A tryptophan on a helix, in the company of methionine and leucine side chains, marks the site on bacterial L-rhamnose mutarotase considered here. Beyond this nonpolar patch, the surface runs across strands and into a more polar loop. The binder is a nanobody (VHH). All structures and shifts in binding described here come from a computer model's assessment of predicted interfaces, with nothing measured.

The target sequence is: MSLEVVAFKMQLNPGQSAEYKRRHDDIWPELSQALRDAGVIDYSIHLDDETNTLFAVMKRKTNHGLDELSNTDLMQRWWAHMADIMQTNPDNVPISTPLTNLFEL

The starting nanobody is: QLQLQESGPGLVKPSETLSLTCTVSGGVSIKGRGDWGWIRQPPGKGLEWIGHIYYTGSALYEPSLENRVTISVDTSKNQFSLKLSSVTAADTAVYYCAREGAWGAFSHRGQGTLVTVSS

In silico complex, binder last:
Amino acid sequence: MSLEVVAFKMQLNPGQSAEYKRRHDDIWPELSQALRDAGVIDYSIHLDDETNTLFAVMKRKTNHGLDELSNTDLMQRWWAHMADIMQTNPDNVPISTPLTNLFEL
Amino acid sequence: QLQLQESGPGLVKPSETLSLTCTVSGGVSIKGRGDWGWIRQPPGKGLEWIGHIYYTGSALYEPSLENRVTISVDTSKNQFSLKLSSVTAADTAVYYCAREGAWGAFSHRGQGTLVTVSS
């Protein structure tokens, strides 16, 4: 099984850190399962309060099913649920930029 | 099936502008989900993200390239483009266009086109 680690950043709206955490603490169980079923092994999201930048790190199978997950009603409903507190494209997908992987122990 | 094809000159003189076009085909509209991006691989190095654009015109760029790069979209031709100004030998690389997925992954990319910066 081949695994990869990716990182990317997104932008939270000012003042929304507590709400962002609350919504993820209450993540829909079916979404958690869908992410695991798509091949996600580990996934963490971290906030830089100074810039409201969200830094995400994900470990996943290289043959993951995340593109297929992106097309599901479930994933689109989650993005719509989150869109009011972060920067998104018009289709509610979070605006994100990849980060360069420079080191793994 | 999504198909991406790079086109443009393979040789660019120093200080000039590198210009590439990506044609999106295979029954897939550029107005679909995802961002349309450019990456490059310099000789002997890893992949470097250049930037991406959402089809409505919103673009983001690698900060170190931001002052020299423009990505544009032409929805009527189902294409997007890269312009990188003031090139030097350091910009010699294989350039790929790609569709970027939601979680920092390039879901599809073209076959790549070598651009050499040389006098």

Numbering is sequential along each chain and follows no antibody scheme. In the starting design, which is the first lead, Trp103 of CDR3 lies against the target's Tyr43, Met58, Leu66, Met75 and Trp79. In CDR2, Tyr54 meets the target loop from Asn89 to Asp91, and His52 hydrogen-bonds to the backbone of target Ser96. Arg33 of CDR1 rests on target Gln76 and Val93, and framework Trp49 on target Thr97 and Pro98.

The first trial changes Arg33 to His and Tyr54 to Ile, and predicted affinity comes out far behind the current lead. The variant has no reliable placement on the target. Histidine lacks arginine's reach, and isoleucine cannot supply tyrosine's hydrogen bond to target Asp91, so either loss could be responsible.

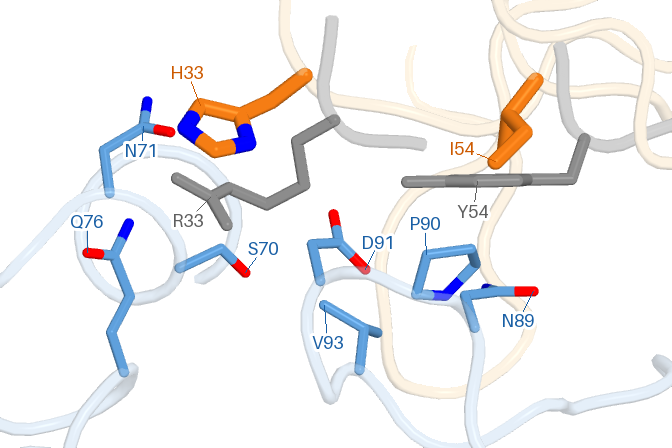
Arg33 to His and Tyr54 to Ile, with old side chains gray, new ones orange, and target residues including Gln76, Asp91 and Val93 blue. Each close-up shows one of several predicted models, with close polar atoms joined by dashes; the description keeps to bonds found in a majority of the models.

The model suggests that Trp103 to Glu with Ala105 to Gln, both in CDR3, greatly loosens binding relative to the current lead. No dependable complex emerges. Ala105 only grazes target Arg60 and His64, so the likelier cause is a carboxylate replacing the indole on the nonpolar patch, though neither change is tested alone.

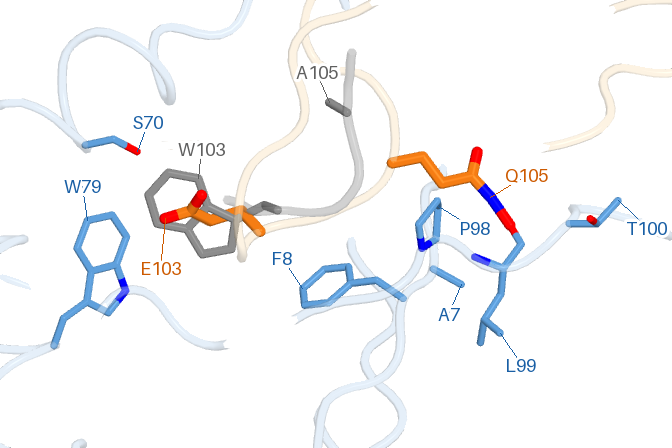
Trp103 to Glu and Ala105 to Gln, with target residues including Phe8, Ser70, Trp79 and Pro98.

In this model, Leu60 to Ile in CDR2 with Arg99 to Thr in CDR3 appears to leave the nanobody much worse at binding. In the current lead, Leu60 brushes target Ile95 through Thr97, and Arg99 just reaches target Asp67. Such light contacts do not explain the result, and the variant's position is uncertain.

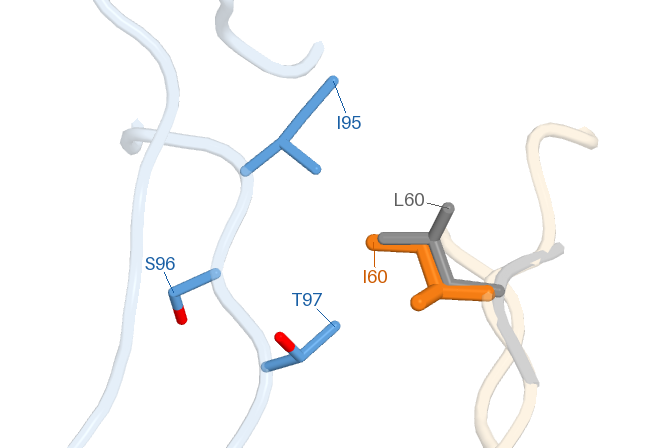
Leu60 to Ile, laid onto the earlier pose beside target Ile95, Ser96 and Thr97.

With Ala102 changed to Ile in CDR3, computed affinity falls far behind the current lead. Alanine sits against target Trp79, whereas the isoleucine variant finds no convincing fit. A space that suits a methyl group may be too tight for a branched side chain.

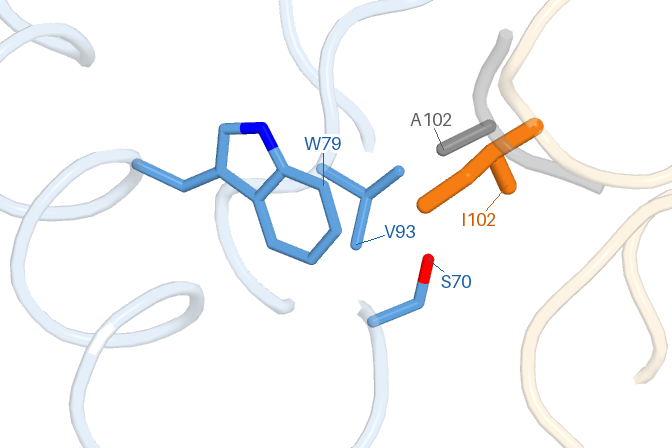
Ala102 to Ile, with target Ser70, Trp79 and Val93.

Modeling suggests that Asp35 to Pro in CDR1 sharply loosens binding compared with the current lead. The aspartate hardly meets target Asn89, and the variant cannot be placed reliably. Proline removes a backbone NH and restricts the chain, so it may disturb the nanobody's own shape.

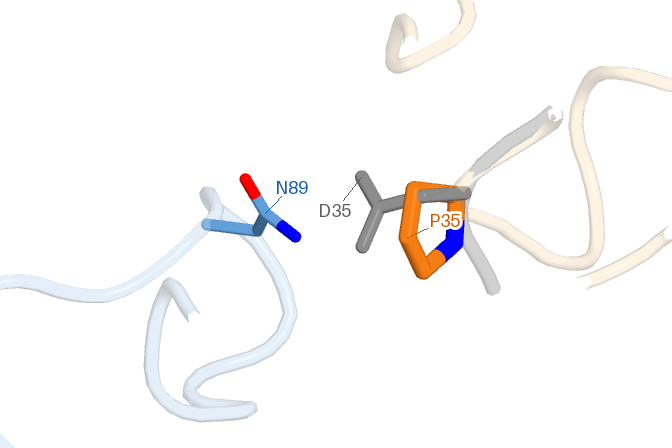
Asp35 to Pro, laid onto the earlier pose beside target Asn89.

Leu60 to Gln with Arg99 to Ser appears, in the model, to make a far poorer binder than the current lead. Again the original contacts are faint and the new arrangement is unresolved. Both trials at this pair remove the positive charge near target Asp67, which is a possible common cause.

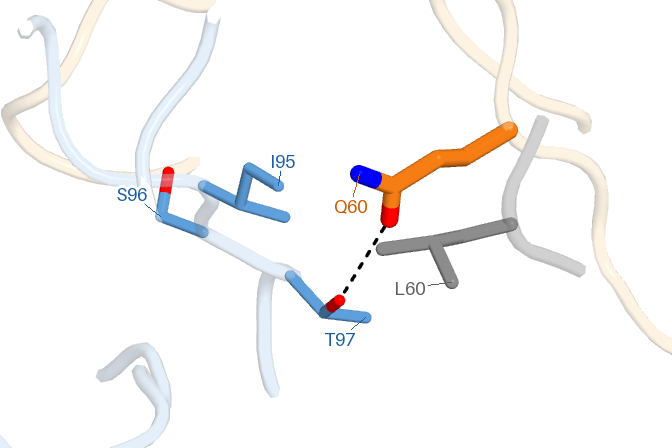
Leu60 to Gln, with target Ile95, Ser96 and Thr97.

The predicted affinity of the Ser107 to Glu variant comes out about even with the current lead. This CDR3 serine skims target Asp67, while glutamate presses against it, and repulsion between like charges may cancel the benefit of closer contact. Binder Arg33 also trades contact with target Gln76 for a hydrogen bond to Asn71. The change is not kept.

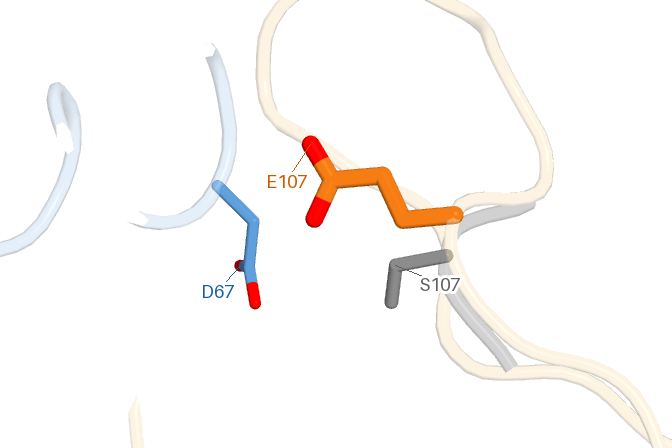
Ser107 to Glu, with target Asp67.

The modeled complex suggests that Asp35 to Tyr with Leu60 to Ser tightens binding, and this variant replaces the starting design as the current lead. Where aspartate scarcely reaches, tyrosine hydrogen-bonds to target Asn89 and to the backbone of Pro94 and Ser96. Ser60 keeps only a glancing contact with target Thr97, and binder Arg33 gains a hydrogen bond to target Gln76. Tyrosine's longer reach is a plausible reason, although the two changes share the result.

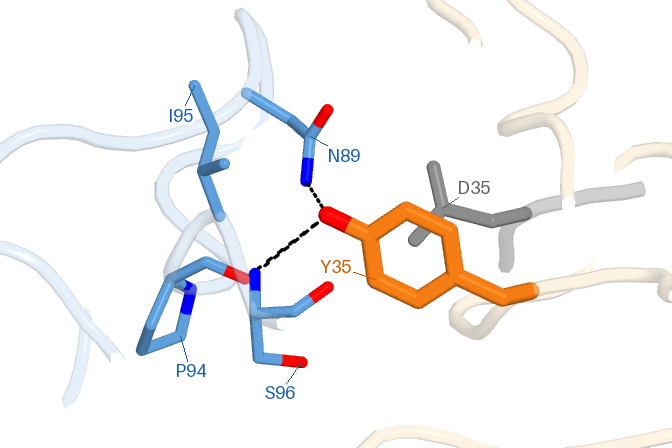
Asp35 to Tyr, with target Asn89, Pro94, Ile95 and Ser96.

In this model, Gly34 to Ala in CDR1 appears to leave the nanobody better at binding than the current lead, and it is carried forward. Neither residue has a lasting contact with the target, although binder Arg99 now settles against target Asp67. Alanine allows fewer backbone conformations and may steady the loop between Arg33 and Tyr35.

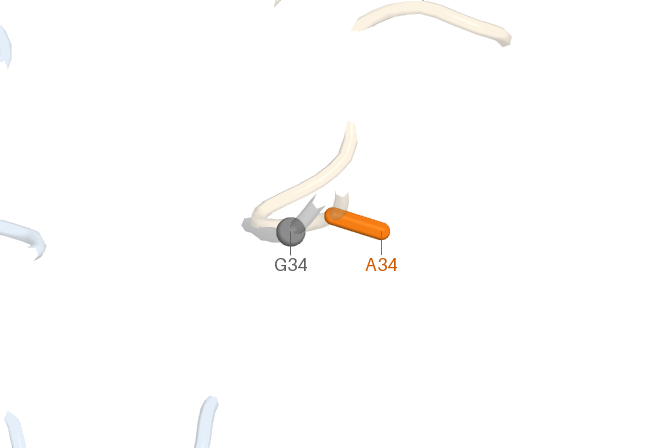
Gly34 to Ala, with no target residue near enough to be drawn.

For Arg33 to Asn, predicted affinity comes out far behind the current lead. Arginine lies along target Ser70, Gln76 and Val93, hydrogen-bonding to Gln76. Asparagine instead bonds to the backbone of target Thr88 and rests on Asn89 and Pro90. The nanobody shifts and its Tyr35 loses its hydrogen bonds, suggesting that arginine helps hold the interface in register.

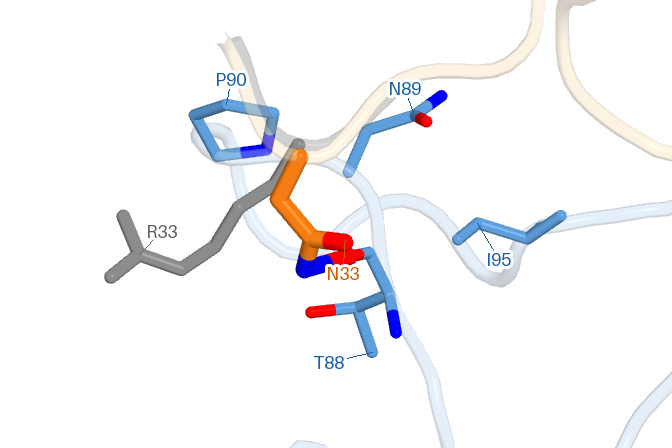
Arg33 to Asn, with the old binder laid onto the new pose near target Thr88, Asn89, Pro90 and Ile95.

The modeled complex indicates that Tyr35 to His loosens binding relative to the current lead. Histidine keeps the hydrogen bond to target Asn89 but loses those to the Pro94 and Ser96 backbone, probably because it is shorter. Binder His52 also loses its bond to target Ser96, and new CDR3 contacts with target Pro98 do not appear to compensate.

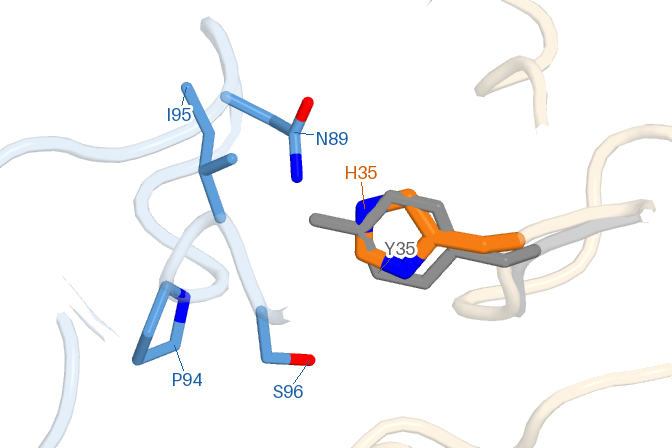
Tyr35 to His, with target Asn89, Pro94, Ile95 and Ser96.

Tyr54 to Ser with Ser107 to Ala leaves a nanobody predicted to bind far worse than the current lead. Tyrosine covers target Asn89, Asp91 and Val93 and hydrogen-bonds to Asp91, whereas neither new residue holds a contact. The binder moves, and its Arg33 leaves target Gln76 and Val93. Since Ser107 has little contact to lose, the missing ring is the stronger suspect.

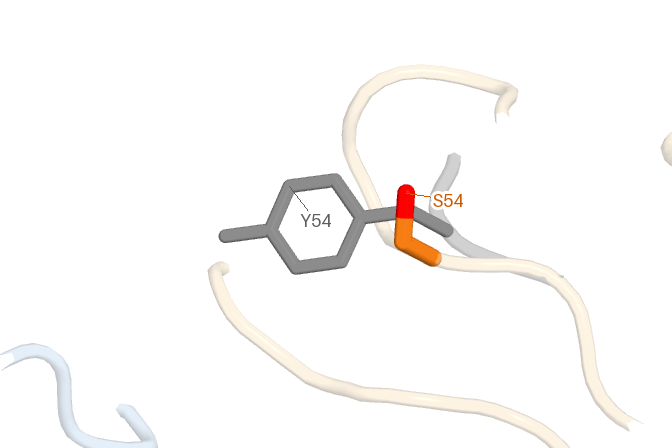
Tyr54 to Ser, with the old binder laid onto the new pose and no target residue close enough to draw.

The computed affinity of the Arg33 to Leu variant trails the current lead by a wide margin. Leucine lies against target Asp91 instead of Ser70, Gln76 and Val93, and binder Tyr54 loses its packing against target Asp91 and Val93. Polar and nonpolar replacements both fare badly, pointing to a need for arginine's length, its charged tip, or both.

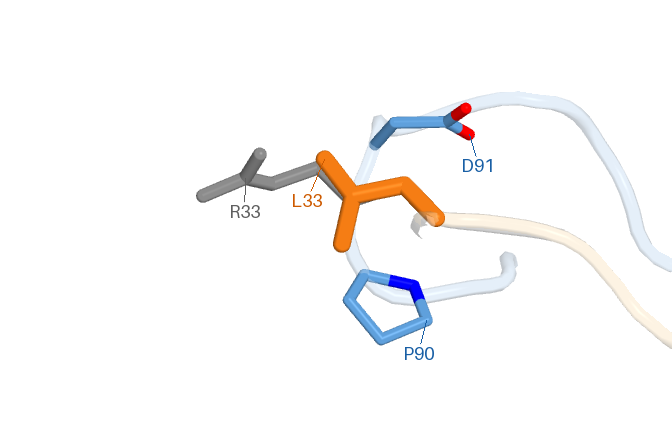
Arg33 to Leu, with the old binder laid onto the new pose near target Pro90 and Asp91.

The modeled complex suggests that Ser58 to Trp with Ser60 to Gln, both in CDR2, tightens binding, and the pair joins the current lead. The serines make only marginal contact, but tryptophan spreads over target Asn89, Pro90 and Ile95, and glutamine also meets Ile95. The larger side chains plausibly cover exposed nonpolar surface, though their contributions cannot be separated. Binder Arg33 gains contact with target Trp79, while Tyr35 exchanges its bond to the target backbone at Ser96 for one at Val93.

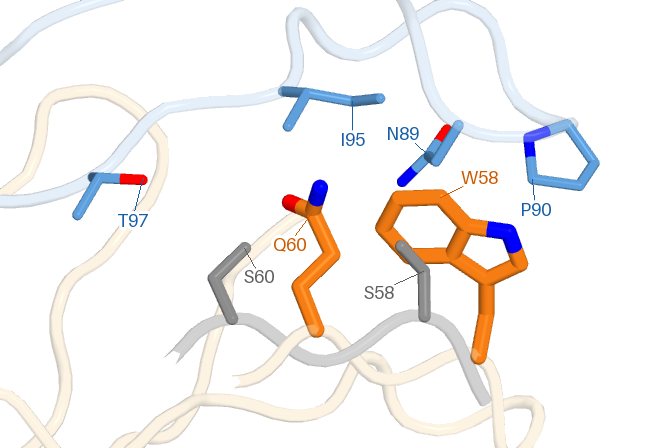
Ser58 to Trp and Ser60 to Gln, with target Asn89, Pro90, Ile95 and Thr97.

In this model, Trp103 to Val appears to leave the nanobody far worse at binding than the current lead. Valine still touches target Leu66, Met75 and Trp79 but gives up Phe8, Met58, Leu69 and Ser70, and CDR3 loses hydrogen bonds to target Ser96 and Glu4. Nonpolar character seems insufficient without the breadth of the indole.

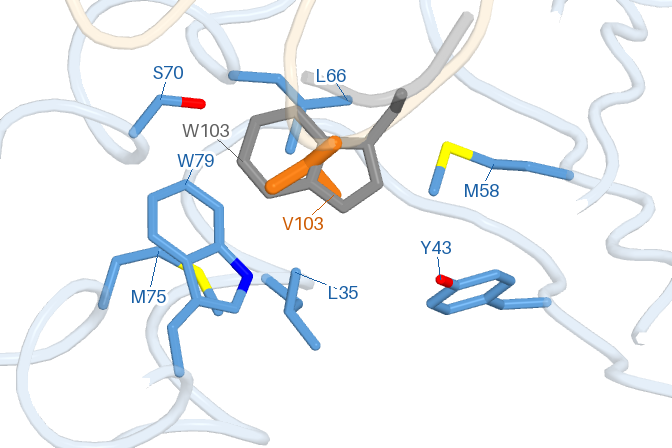
Trp103 to Val, with target residues including Met58, Leu66, Met75 and Trp79.

With Arg33 changed to Thr and Tyr35 to Ile, expected affinity comes out far behind the current lead. In that lead, Arg33 hydrogen-bonds to target Ser70 and Asn71, and Tyr35 to target Asn89 and the backbone of Val93 and Pro94. The variant yields no trustworthy complex, perhaps because short, branched side chains cannot span these distances.

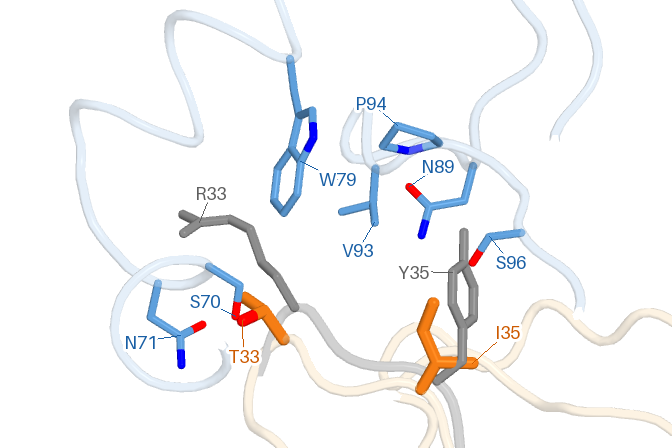
Arg33 to Thr and Tyr35 to Ile, laid onto the earlier pose near target Ser70, Asn71, Asn89, Val93 and Pro94.

Modeling suggests that Tyr54 to Asn greatly loosens binding compared with the current lead. Tyrosine rests on target Asn89, Asp91 and Val93, while the variant has no well-defined position. Asparagine can form hydrogen bonds, so what it probably lacks is the ring's surface and the reach to target Asp91.

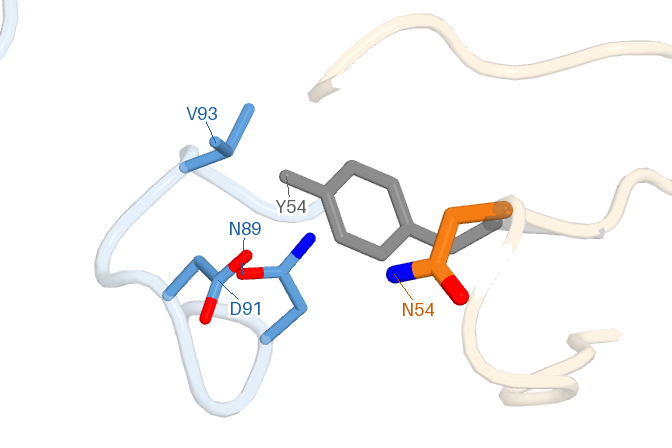
Tyr54 to Asn, laid onto the earlier pose beside target Asn89, Asp91 and Val93.

The best design of the series carries Gly34 to Ala, Asp35 to Tyr, Ser58 to Trp and Leu60 to Gln. It is predicted to bind far better than the start, with a confidently modeled interface.

Its sequence is: QLQLQESGPGLVKPSETLSLTCTVSGGVSIKGRAYWGWIRQPPGKGLEWIGHIYYTGWAQYEPSLENRVTISVDTSKNQFSLKLSSVTAADTAVYYCAREGAWGAFSHRGQGTLVTVSS

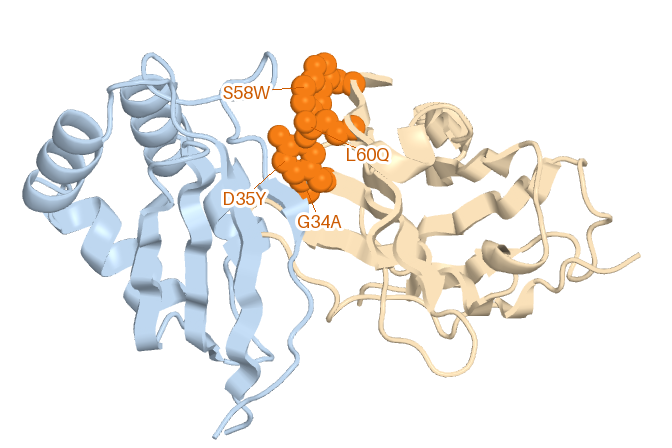
The whole final complex, with the target pale blue, the binder pale orange and the side chains that differ from the start as orange spheres.

Against this target, the predictions favor a broad aromatic side chain at binder position 103, where tryptophan covers the patch around target Met58, Leu66, Met75 and Trp79, with a small alanine beside it at 102. They favor long side chains that both pack and hydrogen-bond: Arg33 toward target Ser70, Asn71 and Gln76, and Tyr35 and Tyr54 toward the target loop from Asn89 to Pro94. Binder Trp58 and Gln60 are favored as a pair over target Ile95, and alanine is preferred to glycine at 34.

Binder Arg99, which ends in a salt bridge with target Asp67, also seems worth keeping. It is never changed alone, but both variants lacking it fare badly, while position 60 accepts serine and glutamine in other settings. The predictions disfavor shorter side chains at binder positions 33, 35, 54 and 103, branched bulk at 102 and proline at 35, and they show no gain from placing an acid against target Asp67.